# Nanobody substitutions against a Rhodococcus Asp23/Gls24 protein

The target was an Asp23/Gls24 family envelope stress response protein from Rhodococcus.

Target sequence: MNPGSAAQANAADLVVDAALSVPGVVGLHRGAFGEVATYLPGRRVEGVRLTDQLCAVHIVVRIPADLPAVADAVRVRVSPLVDVPVQVTIEDVHAGEREGAPS

Starting nanobody, numbered sequentially along the chain: EVQLVESGGGVVQPGRSLRLSCAASGFTFSNYEFHWVRQAPGKGLEWIGNIDPSGDTEYNPSLKSLVTISRDDSTNTLYLQMNSLRAEDTAIYYCARRPVVKFTGYTVKGPNDYWGKGTLVTVSS

Structure prediction before any mutation:
């Protein structure tokens, strides 16, 4: 694709998608003060801080859950998308009893 | 009783440096990460940075070259060093805590549950 045409997906966007693909992850979390983000031209990707030294992924997890297993799954799915270490932080938990039930 | 008390504010000239302190009491200091946050007159809160129990720091990218956060667990004190101060750095500066539990391979954080009352820094020429 020519550099001057359409915007391409950023690695941070791919990290978000990978984290959300993990069962038990209900969302990314931008941090207590909105500090967890990757800054891109004209926008920011919340919940992922991707630098040349680290990929920090901050998630919200549905409970009850095996928190170590969820965190490890995020790390495993995110690691091939970046060439820096991946750190996973669980910022919040959400009780899963009423997830999206119709009626 | 949990307390966080900021100090070291005052009036300073542009270009000077200033170190703020946050004295903590009433809880186990080493179980918490701490944040420095500021609020300029008429503006919202702006995150400056944090420091975790291991001493690892993260900073607001716009401030990273101007600030340094440190902690001294032996005195339960958090510090914010600010350099090359500008008029736009005029603000009330707060410290806040978050509980943190580190596990192998991941971290769990709790909500911000305590803030100091702040210390005013005025940068005036």
């Amino acid at each position: 694709m020519n550099p001057g045409s359409a915007a391409q997906a950023n690695a941070a966007d791919l990290v978000v998608d990978a984290a959300l693909s993990v069962p038990g992850v209900v969302g990314l979390h931008r941090g207590a003060f909105g500090e967890v983000a990757t800054y891109l031209p004209g926008r920011r990707v919340e919940g992922v801080r991707l630098t040349d030294q680290l990929c920090a992924v901050h998630i919200v997890v549905r409970i009850p859950a095996d928190l170590p297993a969820v965190a490890d799954a995020v790390r495993v799915r995110v690691s091939p998308l970046v060439d820096v270490p991946v750190q996973v932080t669980i910022e919040d938990v959400h009780a899963g009893e009423r997830e999206g039930a119709p009626s | 009783e949990v307390q966080l008390v900021e100090s070291g504010g005052g009036v300073v000239q542009p270009g000077r440096s200033l170190r703020l302190s946050c004295a903590a009491s009433g809880f186990t200091f080493s179980n918490y990460e701490f944040h420095w946050v500021r609020q300029a007159p008429g503006k919202g809160l702006e995150w400056i940075g944090n420091i975790d129990p291991s001493g690892d720091t993260e900073y607001n990218p716009s401030l990273k070259s101007l600030v340094t956060i440190s902690r001294d667990d032996s005195t339960n004190t958090l510090y914010l060093q600010m350099n090359s101060l500008r008029a736009e750095d005029t603000a009330i500066y707060y410290c806040a805590r978050r509980p943190v539990v580190k596990f192998t391979g991941y971290t769990v954080k709790g909500p911000n549950d305590y803030w100091g009352k702040g210390t005013l820094v005025t940068v005036s020429s």

All structures and binding outcomes described here were computed, and none was measured.

## Step 1. Binder positions 106 and 108

The pair p.Tyr106Met + p.Val108Gly came out far behind the starting design, the first incumbent, in the prediction. Binder Tyr106, in CDR3, had nestled against target Leu67, Pro68 and Ala71 on a helix and Val88 and Ile90 on a strand, while binder Val108 also touched Ile90. The variant could not be placed reliably, perhaps because both substitutions withdrew hydrophobic surface.

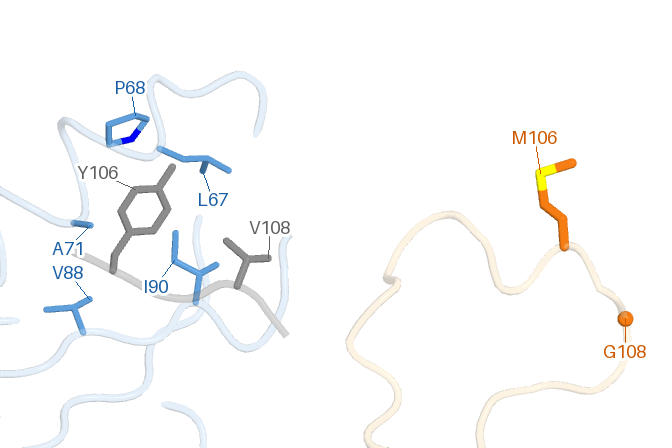
Substitutions p.Tyr106Met + p.Val108Gly laid onto the earlier pose, with old side chains gray, new ones orange, and target Leu67, Pro68, Ala71, Val88 and Ile90 blue. Only one of the repeated predictions is pictured each time, with dashes for its possible hydrogen bonds; the text goes by what most predictions agree on, which may be fewer bonds.

## Step 2. Binder positions 98 and 106

The prediction put p.Arg98Lys + p.Tyr106Ile far behind. Binder Arg98, also in CDR3, had touched target Ala32 and formed a salt bridge with target Glu91. Lysine kept the charge and isoleucine offered a smaller hydrophobic group than tyrosine, but no dependable complex emerged to separate their effects.

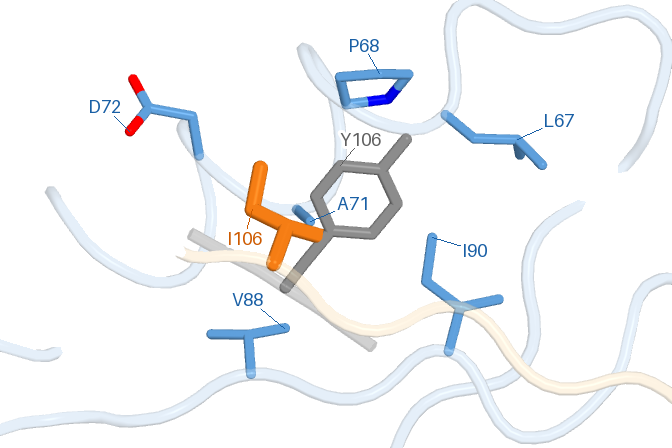
Substitution p.Tyr106Ile with target Leu67, Pro68, Ala71 and Ile90.

## Step 3. Binder position 35

On its own, p.His35Trp fell far behind the incumbent. Binder His35, in CDR1, had rested against target Phe33, a loop residue also contacted by binder framework residues Val37, Trp47 and Trp115. The larger indole may have crowded this site, although the variant's placement was too uncertain to tell.

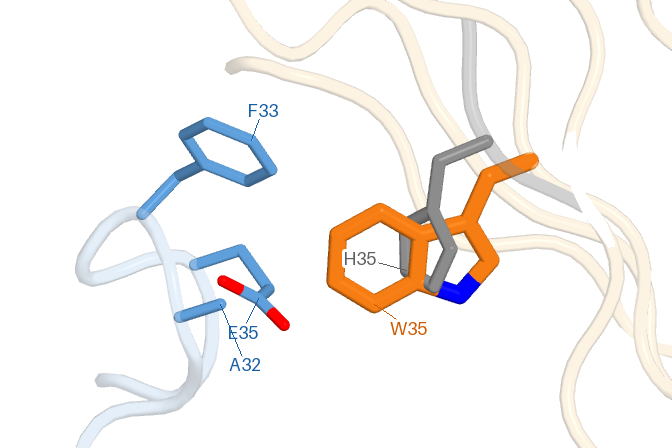
Substitution p.His35Trp with target Ala32, Phe33 and Glu35.

## Step 4. Binder positions 98 and 106

With p.Arg98Leu + p.Tyr106Leu, the design came out far behind. One leucine removed the charge that had paired with target Glu91, and the other removed the ring between the target's helix and strand. Either loss could explain why no convincing binding mode was predicted.

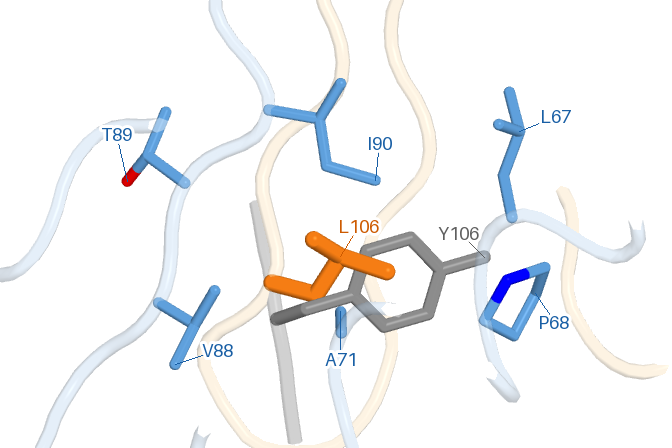
Substitution p.Tyr106Leu with target Leu67, Ala71, Val88 and Ile90.

## Step 5. Binder positions 35 and 96

The combination p.His35Leu + p.Ala96Glu trailed by a wide margin. Binder His35 had leaned on target Phe33, which binder Ala96 only grazed. A carboxylate beside that nonpolar ring could be costly to bury, but the variant had no trustworthy pose, and the leucine may also have contributed.

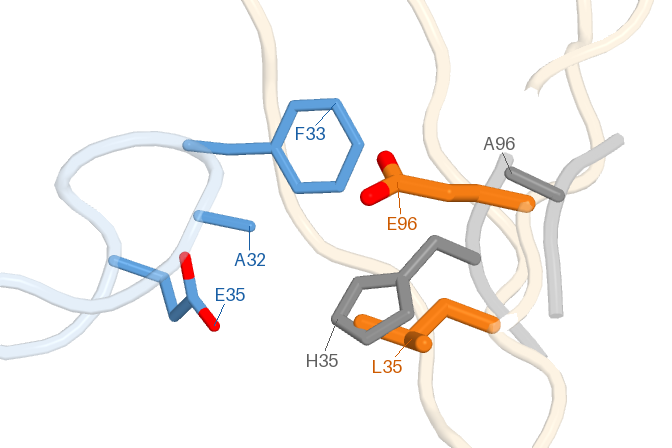
Substitutions p.His35Leu + p.Ala96Glu with target Ala32, Phe33 and Glu35.

## Step 6. Binder position 112

The substitution p.Asn112Val came out far ahead in the prediction and was carried forward in the new incumbent. This CDR3 position contacted target Phe33 both before and after. Valine is close to asparagine in size but has no amide needing hydrogen bonds, so it probably made a better neighbor for the nonpolar ring.

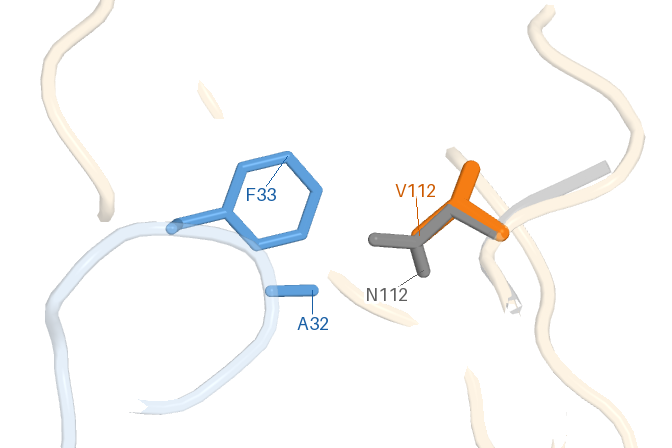
Substitution p.Asn112Val with target Ala32 and Phe33.

## Step 7. Binder positions 96 and 98

The prediction left p.Ala96Ile + p.Arg98Trp far behind the new incumbent. Isoleucine added bulk where alanine had just brushed target Phe33, and tryptophan could not preserve the salt bridge to target Glu91. Crowding was a plausible cause, though no reliable arrangement was available to confirm it.

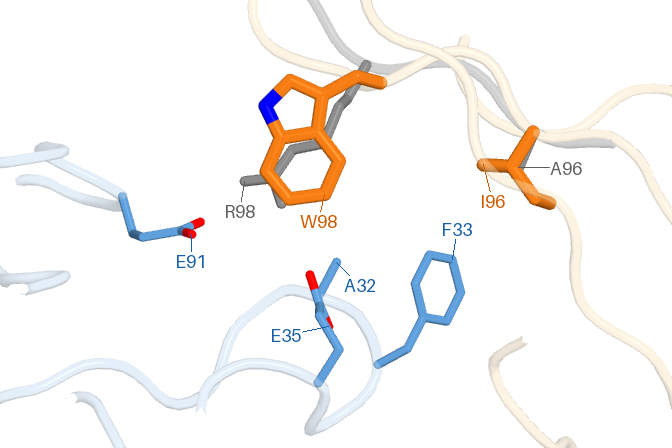
Substitutions p.Ala96Ile + p.Arg98Trp laid onto the earlier pose, with target Ala32, Phe33, Glu35 and Glu91.

## Step 8. Binder positions 35 and 108

Together, p.His35Met + p.Val108Leu finished far behind. Binder Met35 still met target Phe33, and binder Leu108 still met target Ile90. With the same partners retained, the contacts did not explain the drop.

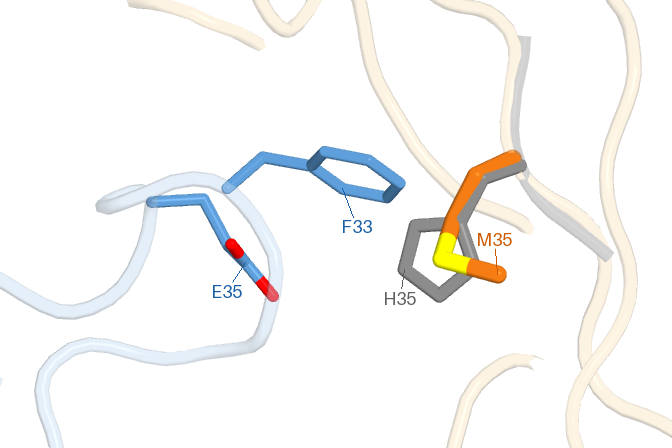
Substitution p.His35Met with target Phe33 and Glu35.

## Step 9. Binder positions 107 and 112

The variant p.Thr107Ile + p.Val112Ile came out behind in the prediction. Like the threonine, binder Ile107 formed backbone hydrogen bonds with target Val88 and Ile90 and lay against Thr89, and it additionally reached target Gln87. Binder Ile112 touched target Ala32 as well as Phe33. The extra contacts brought no net benefit and left the setback unexplained.

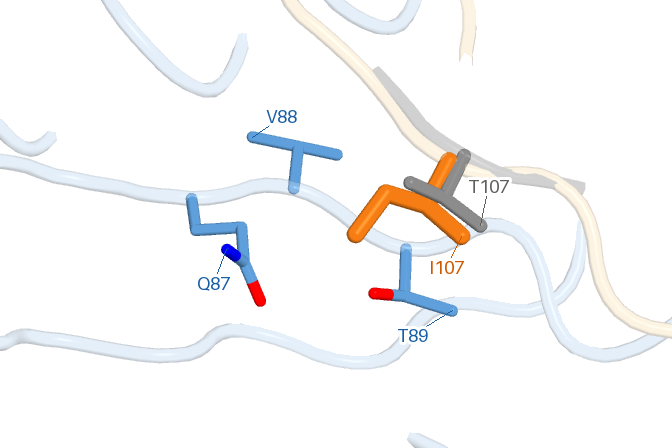
Substitution p.Thr107Ile with target Gln87, Val88 and Thr89.

## Step 10. Binder position 98

The substitution p.Arg98His ran about level with the incumbent and was not kept. The salt bridge to target Glu91 gave way to glancing contact with target Ala32 and Glu91. This suggested that the ion pair added little overall, as can happen when desolvation offsets the attraction between charges.

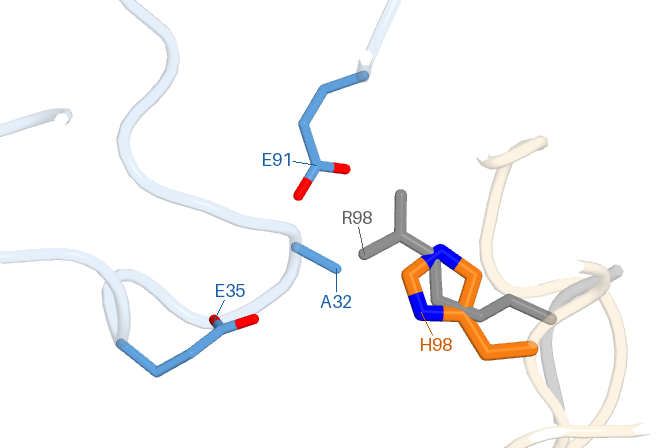
Substitution p.Arg98His with target Ala32, Glu35 and Glu91.

## Step 11. Binder positions 106 and 107

The pair p.Tyr106Ile + p.Thr107Phe landed far behind. Binder Ile106 touched target Ala71 and Asp72, giving up Leu67, Pro68, Val88 and Ile90. Binder Phe107 kept the threonine's contacts and added target Gln87, while binder Gly105 gained a backbone hydrogen bond to target Val88. Lost tyrosine packing seemed the likelier cause, though it was not isolated.

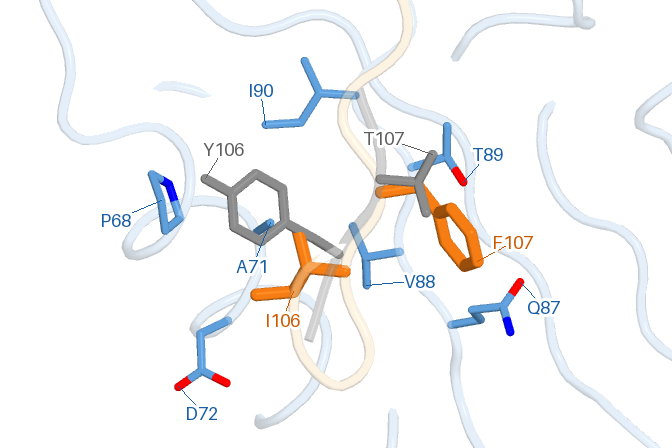
Substitutions p.Tyr106Ile + p.Thr107Phe with target Ala71, Asp72, Gln87 and Thr89.

## Step 12. Binder position 106

By itself, p.Tyr106Asn came out far behind in the prediction. Of the tyrosine's partners, only target Ala71 remained, and a new contact between binder Phe103 and target Pro68 did not compensate. This single substitution supported the inference that the hydrophobic patch needed the reach and shape of the tyrosine ring.

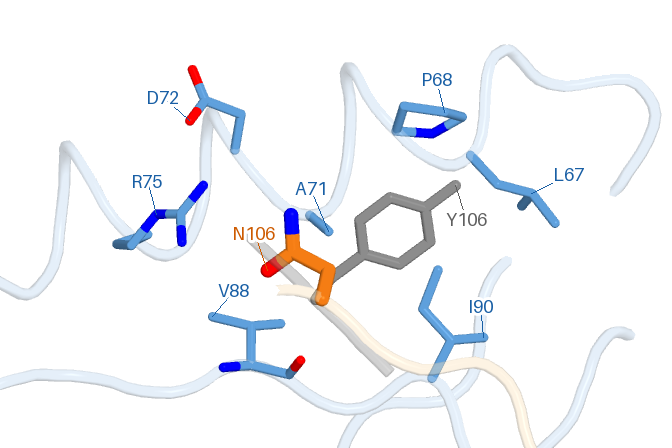
Substitution p.Tyr106Asn with target Leu67, Pro68, Ala71, Val88 and Ile90.

## Step 13. Binder position 109

The prediction placed p.Lys109Tyr far behind. This CDR3 residue kept its contact with target Thr89 and its backbone hydrogen bond to target Ile90, and now also pressed against target Glu91. A rigid, neutral ring may have suited that acidic neighborhood less than a flexible, positive side chain.

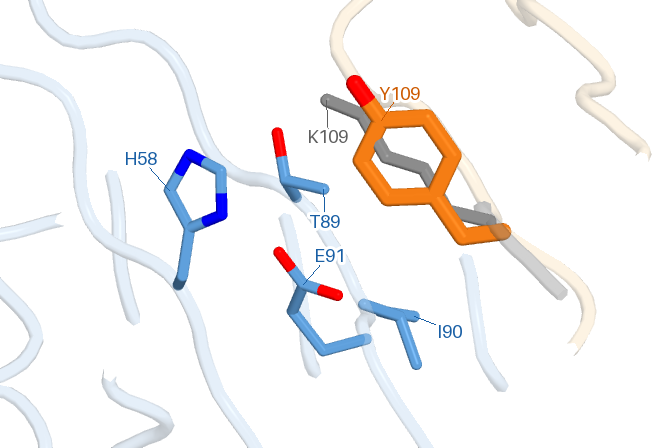
Substitution p.Lys109Tyr with target His58, Thr89, Ile90 and Glu91.

## Step 14. Binder positions 58 and 98

With p.Glu58Asn + p.Arg98Gln, the design came out ahead, and both substitutions joined Val112 in the incumbent. Salt bridges became hydrogen bonds: binder Asn58, in CDR2, bonded to and lay against target Arg49, while binder Gln98 bonded to target Glu91. Neutral amides may have been cheaper to desolvate, but neither could be credited alone.

Elsewhere, binder Pro61 gained contact with target Tyr39, and binder Lys109 with target Glu91. Binder Glu33 also came near target Glu35, a potentially repulsive pairing.

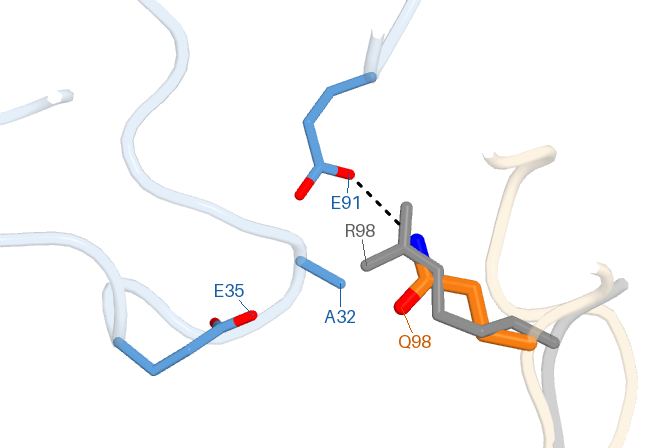
Substitution p.Arg98Gln with target Ala32, Glu35 and Glu91.

## Step 15. Binder position 109

The substitution p.Lys109Gly fell behind the new incumbent. The backbone hydrogen bond to target Ile90 survived, but packing against target Thr89 and Glu91 vanished, and binder Val108 lost touch with Ile90. Those losses, perhaps with a more flexible loop, apparently outweighed the separation of binder Glu33 from target Glu35.

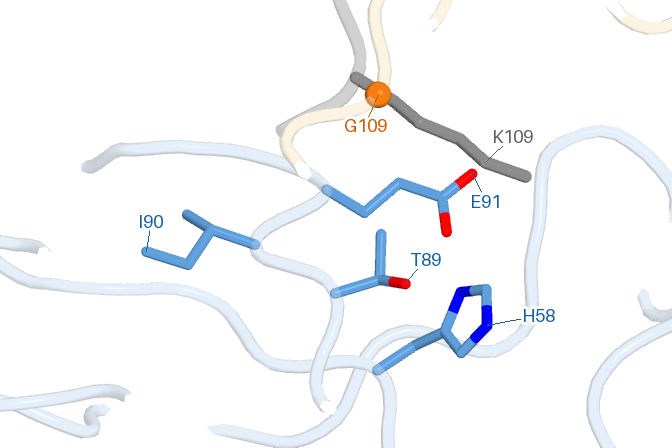
Substitution p.Lys109Gly with target His58, Thr89, Ile90 and Glu91.

## Step 16. Binder positions 106 and 109

Combined, p.Tyr106Leu + p.Lys109Gly came out far behind. The binder lost both the ring on the target's hydrophobic patch and the side chain along target Thr89 and Glu91, and its placement became uncertain. Since glycine alone had cost less, the leucine probably added to the damage.

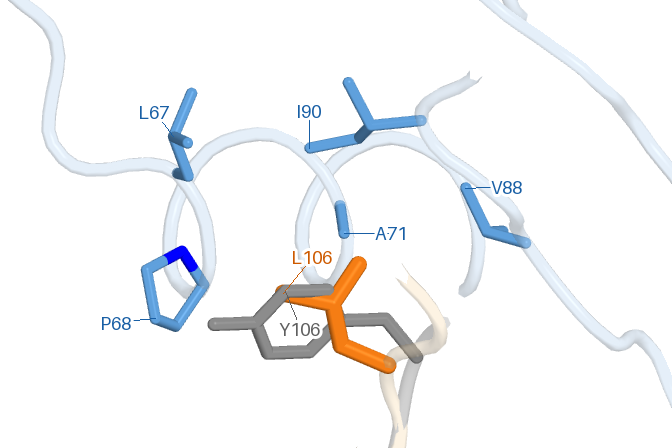
Substitution p.Tyr106Leu with target Leu67, Pro68, Ala71, Val88 and Ile90.

## Step 17. Binder positions 108 and 109

The pair p.Val108Leu + p.Lys109Arg roughly tied with the incumbent, which stayed. Binder Leu108 still touched target Ile90, and binder Arg109 added salt bridges with target Glu35 and Glu91 to the lysine's contacts. Binder Glu33 no longer sat near target Glu35, but binder Gln98 lost its hydrogen bond to target Glu91, so gains and losses may have canceled.

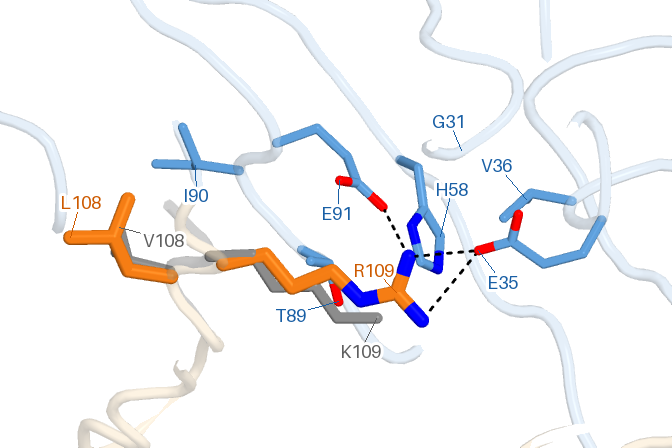
Substitutions p.Val108Leu + p.Lys109Arg with target Glu35, Thr89, Ile90 and Glu91.

## Step 18. Binder position 98

In the prediction, p.Gln98Glu came out about even and was not carried forward. The hydrogen bond to target Glu91 was replaced by a negative charge near target Glu35 and Glu91. Binder Val112 gained target Ala32, binder Val108 lost target Ile90, and binder Glu33 parted from target Glu35. These shifts did not clearly explain why the expected repulsion was tolerated.

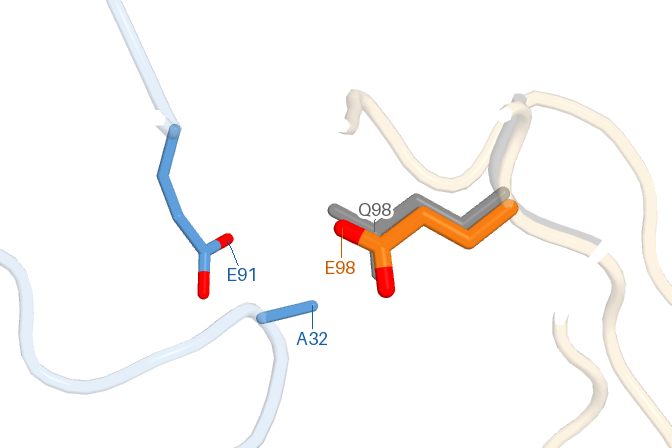
Substitution p.Gln98Glu with target Ala32 and Glu91.

## Step 19. Binder positions 35 and 106

The variant p.His35Leu + p.Tyr106Trp ended far behind. Binder Leu35 stayed against target Phe33, and binder Trp106 kept the tyrosine's partners except target Val88. Binder Gln98 lost its bond to target Glu91 and binder Val108 its contact with target Ile90, although binder Glu33 drew away from target Glu35. The larger ring may have shifted CDR3, but the leucine could equally have been responsible.

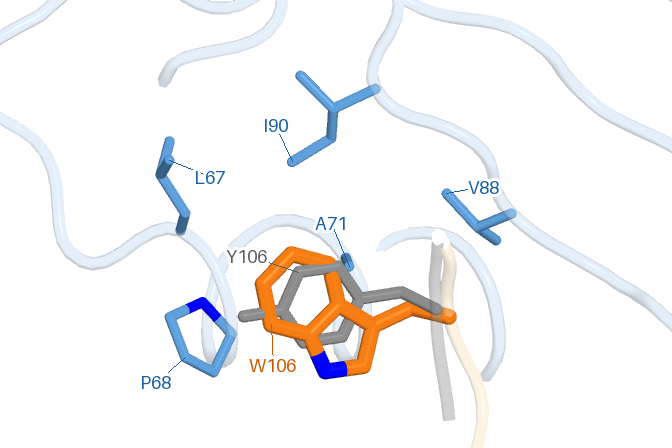
Substitution p.Tyr106Trp with target Leu67, Pro68, Ala71, Val88 and Ile90.

## What the predictions favored

The best design overall carried p.Glu58Asn + p.Arg98Gln + p.Asn112Val. It came out far ahead of the start, with a confidently predicted interface.

Final sequence: EVQLVESGGGVVQPGRSLRLSCAASGFTFSNYEFHWVRQAPGKGLEWIGNIDPSGDTNYNPSLKSLVTISRDDSTNTLYLQMNSLRAEDTAIYYCARQPVVKFTGYTVKGPVDYWGKGTLVTVSS

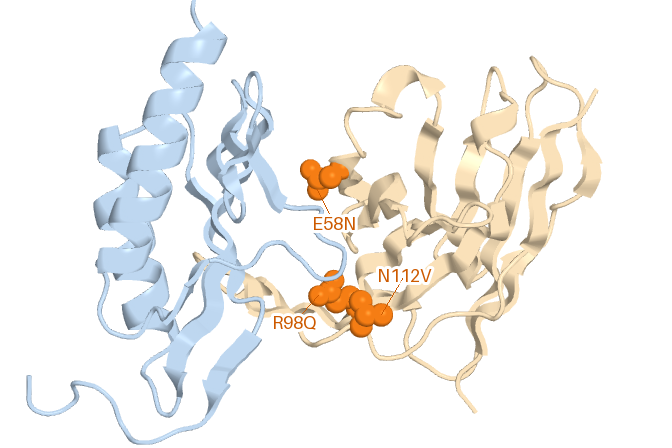
The final complex, with the target pale blue, the binder pale orange, and side chains differing from the start as orange spheres.

Around target Phe33, the predictions favored a snug, largely nonpolar pocket of binder His35, Val37, Trp47, Ala96, Val112 and Trp115. Valine at 112 gave the clearest single gain. Every variant that replaced His35 or enlarged Ala96 fell far behind, though most carried a second substitution.

Between the target's helix and strand, they favored tyrosine at binder position 106. No variant lacking it came close, although only asparagine was tested alone. Beside it, binder Thr107 and Lys109 paired with the target strand through their backbones, and binder Val108 supplied a hydrophobic contact to target Ile90. Position 109 did best with a long, positive side chain, making glycine and tyrosine choices to avoid.

Facing target Arg49 and Glu91, the predictions favored neutral amides at binder positions 58 and 98 as a pair, with 98 tolerating several polar residues. Added bulk or extra salt bridges were no assurance of better predicted binding.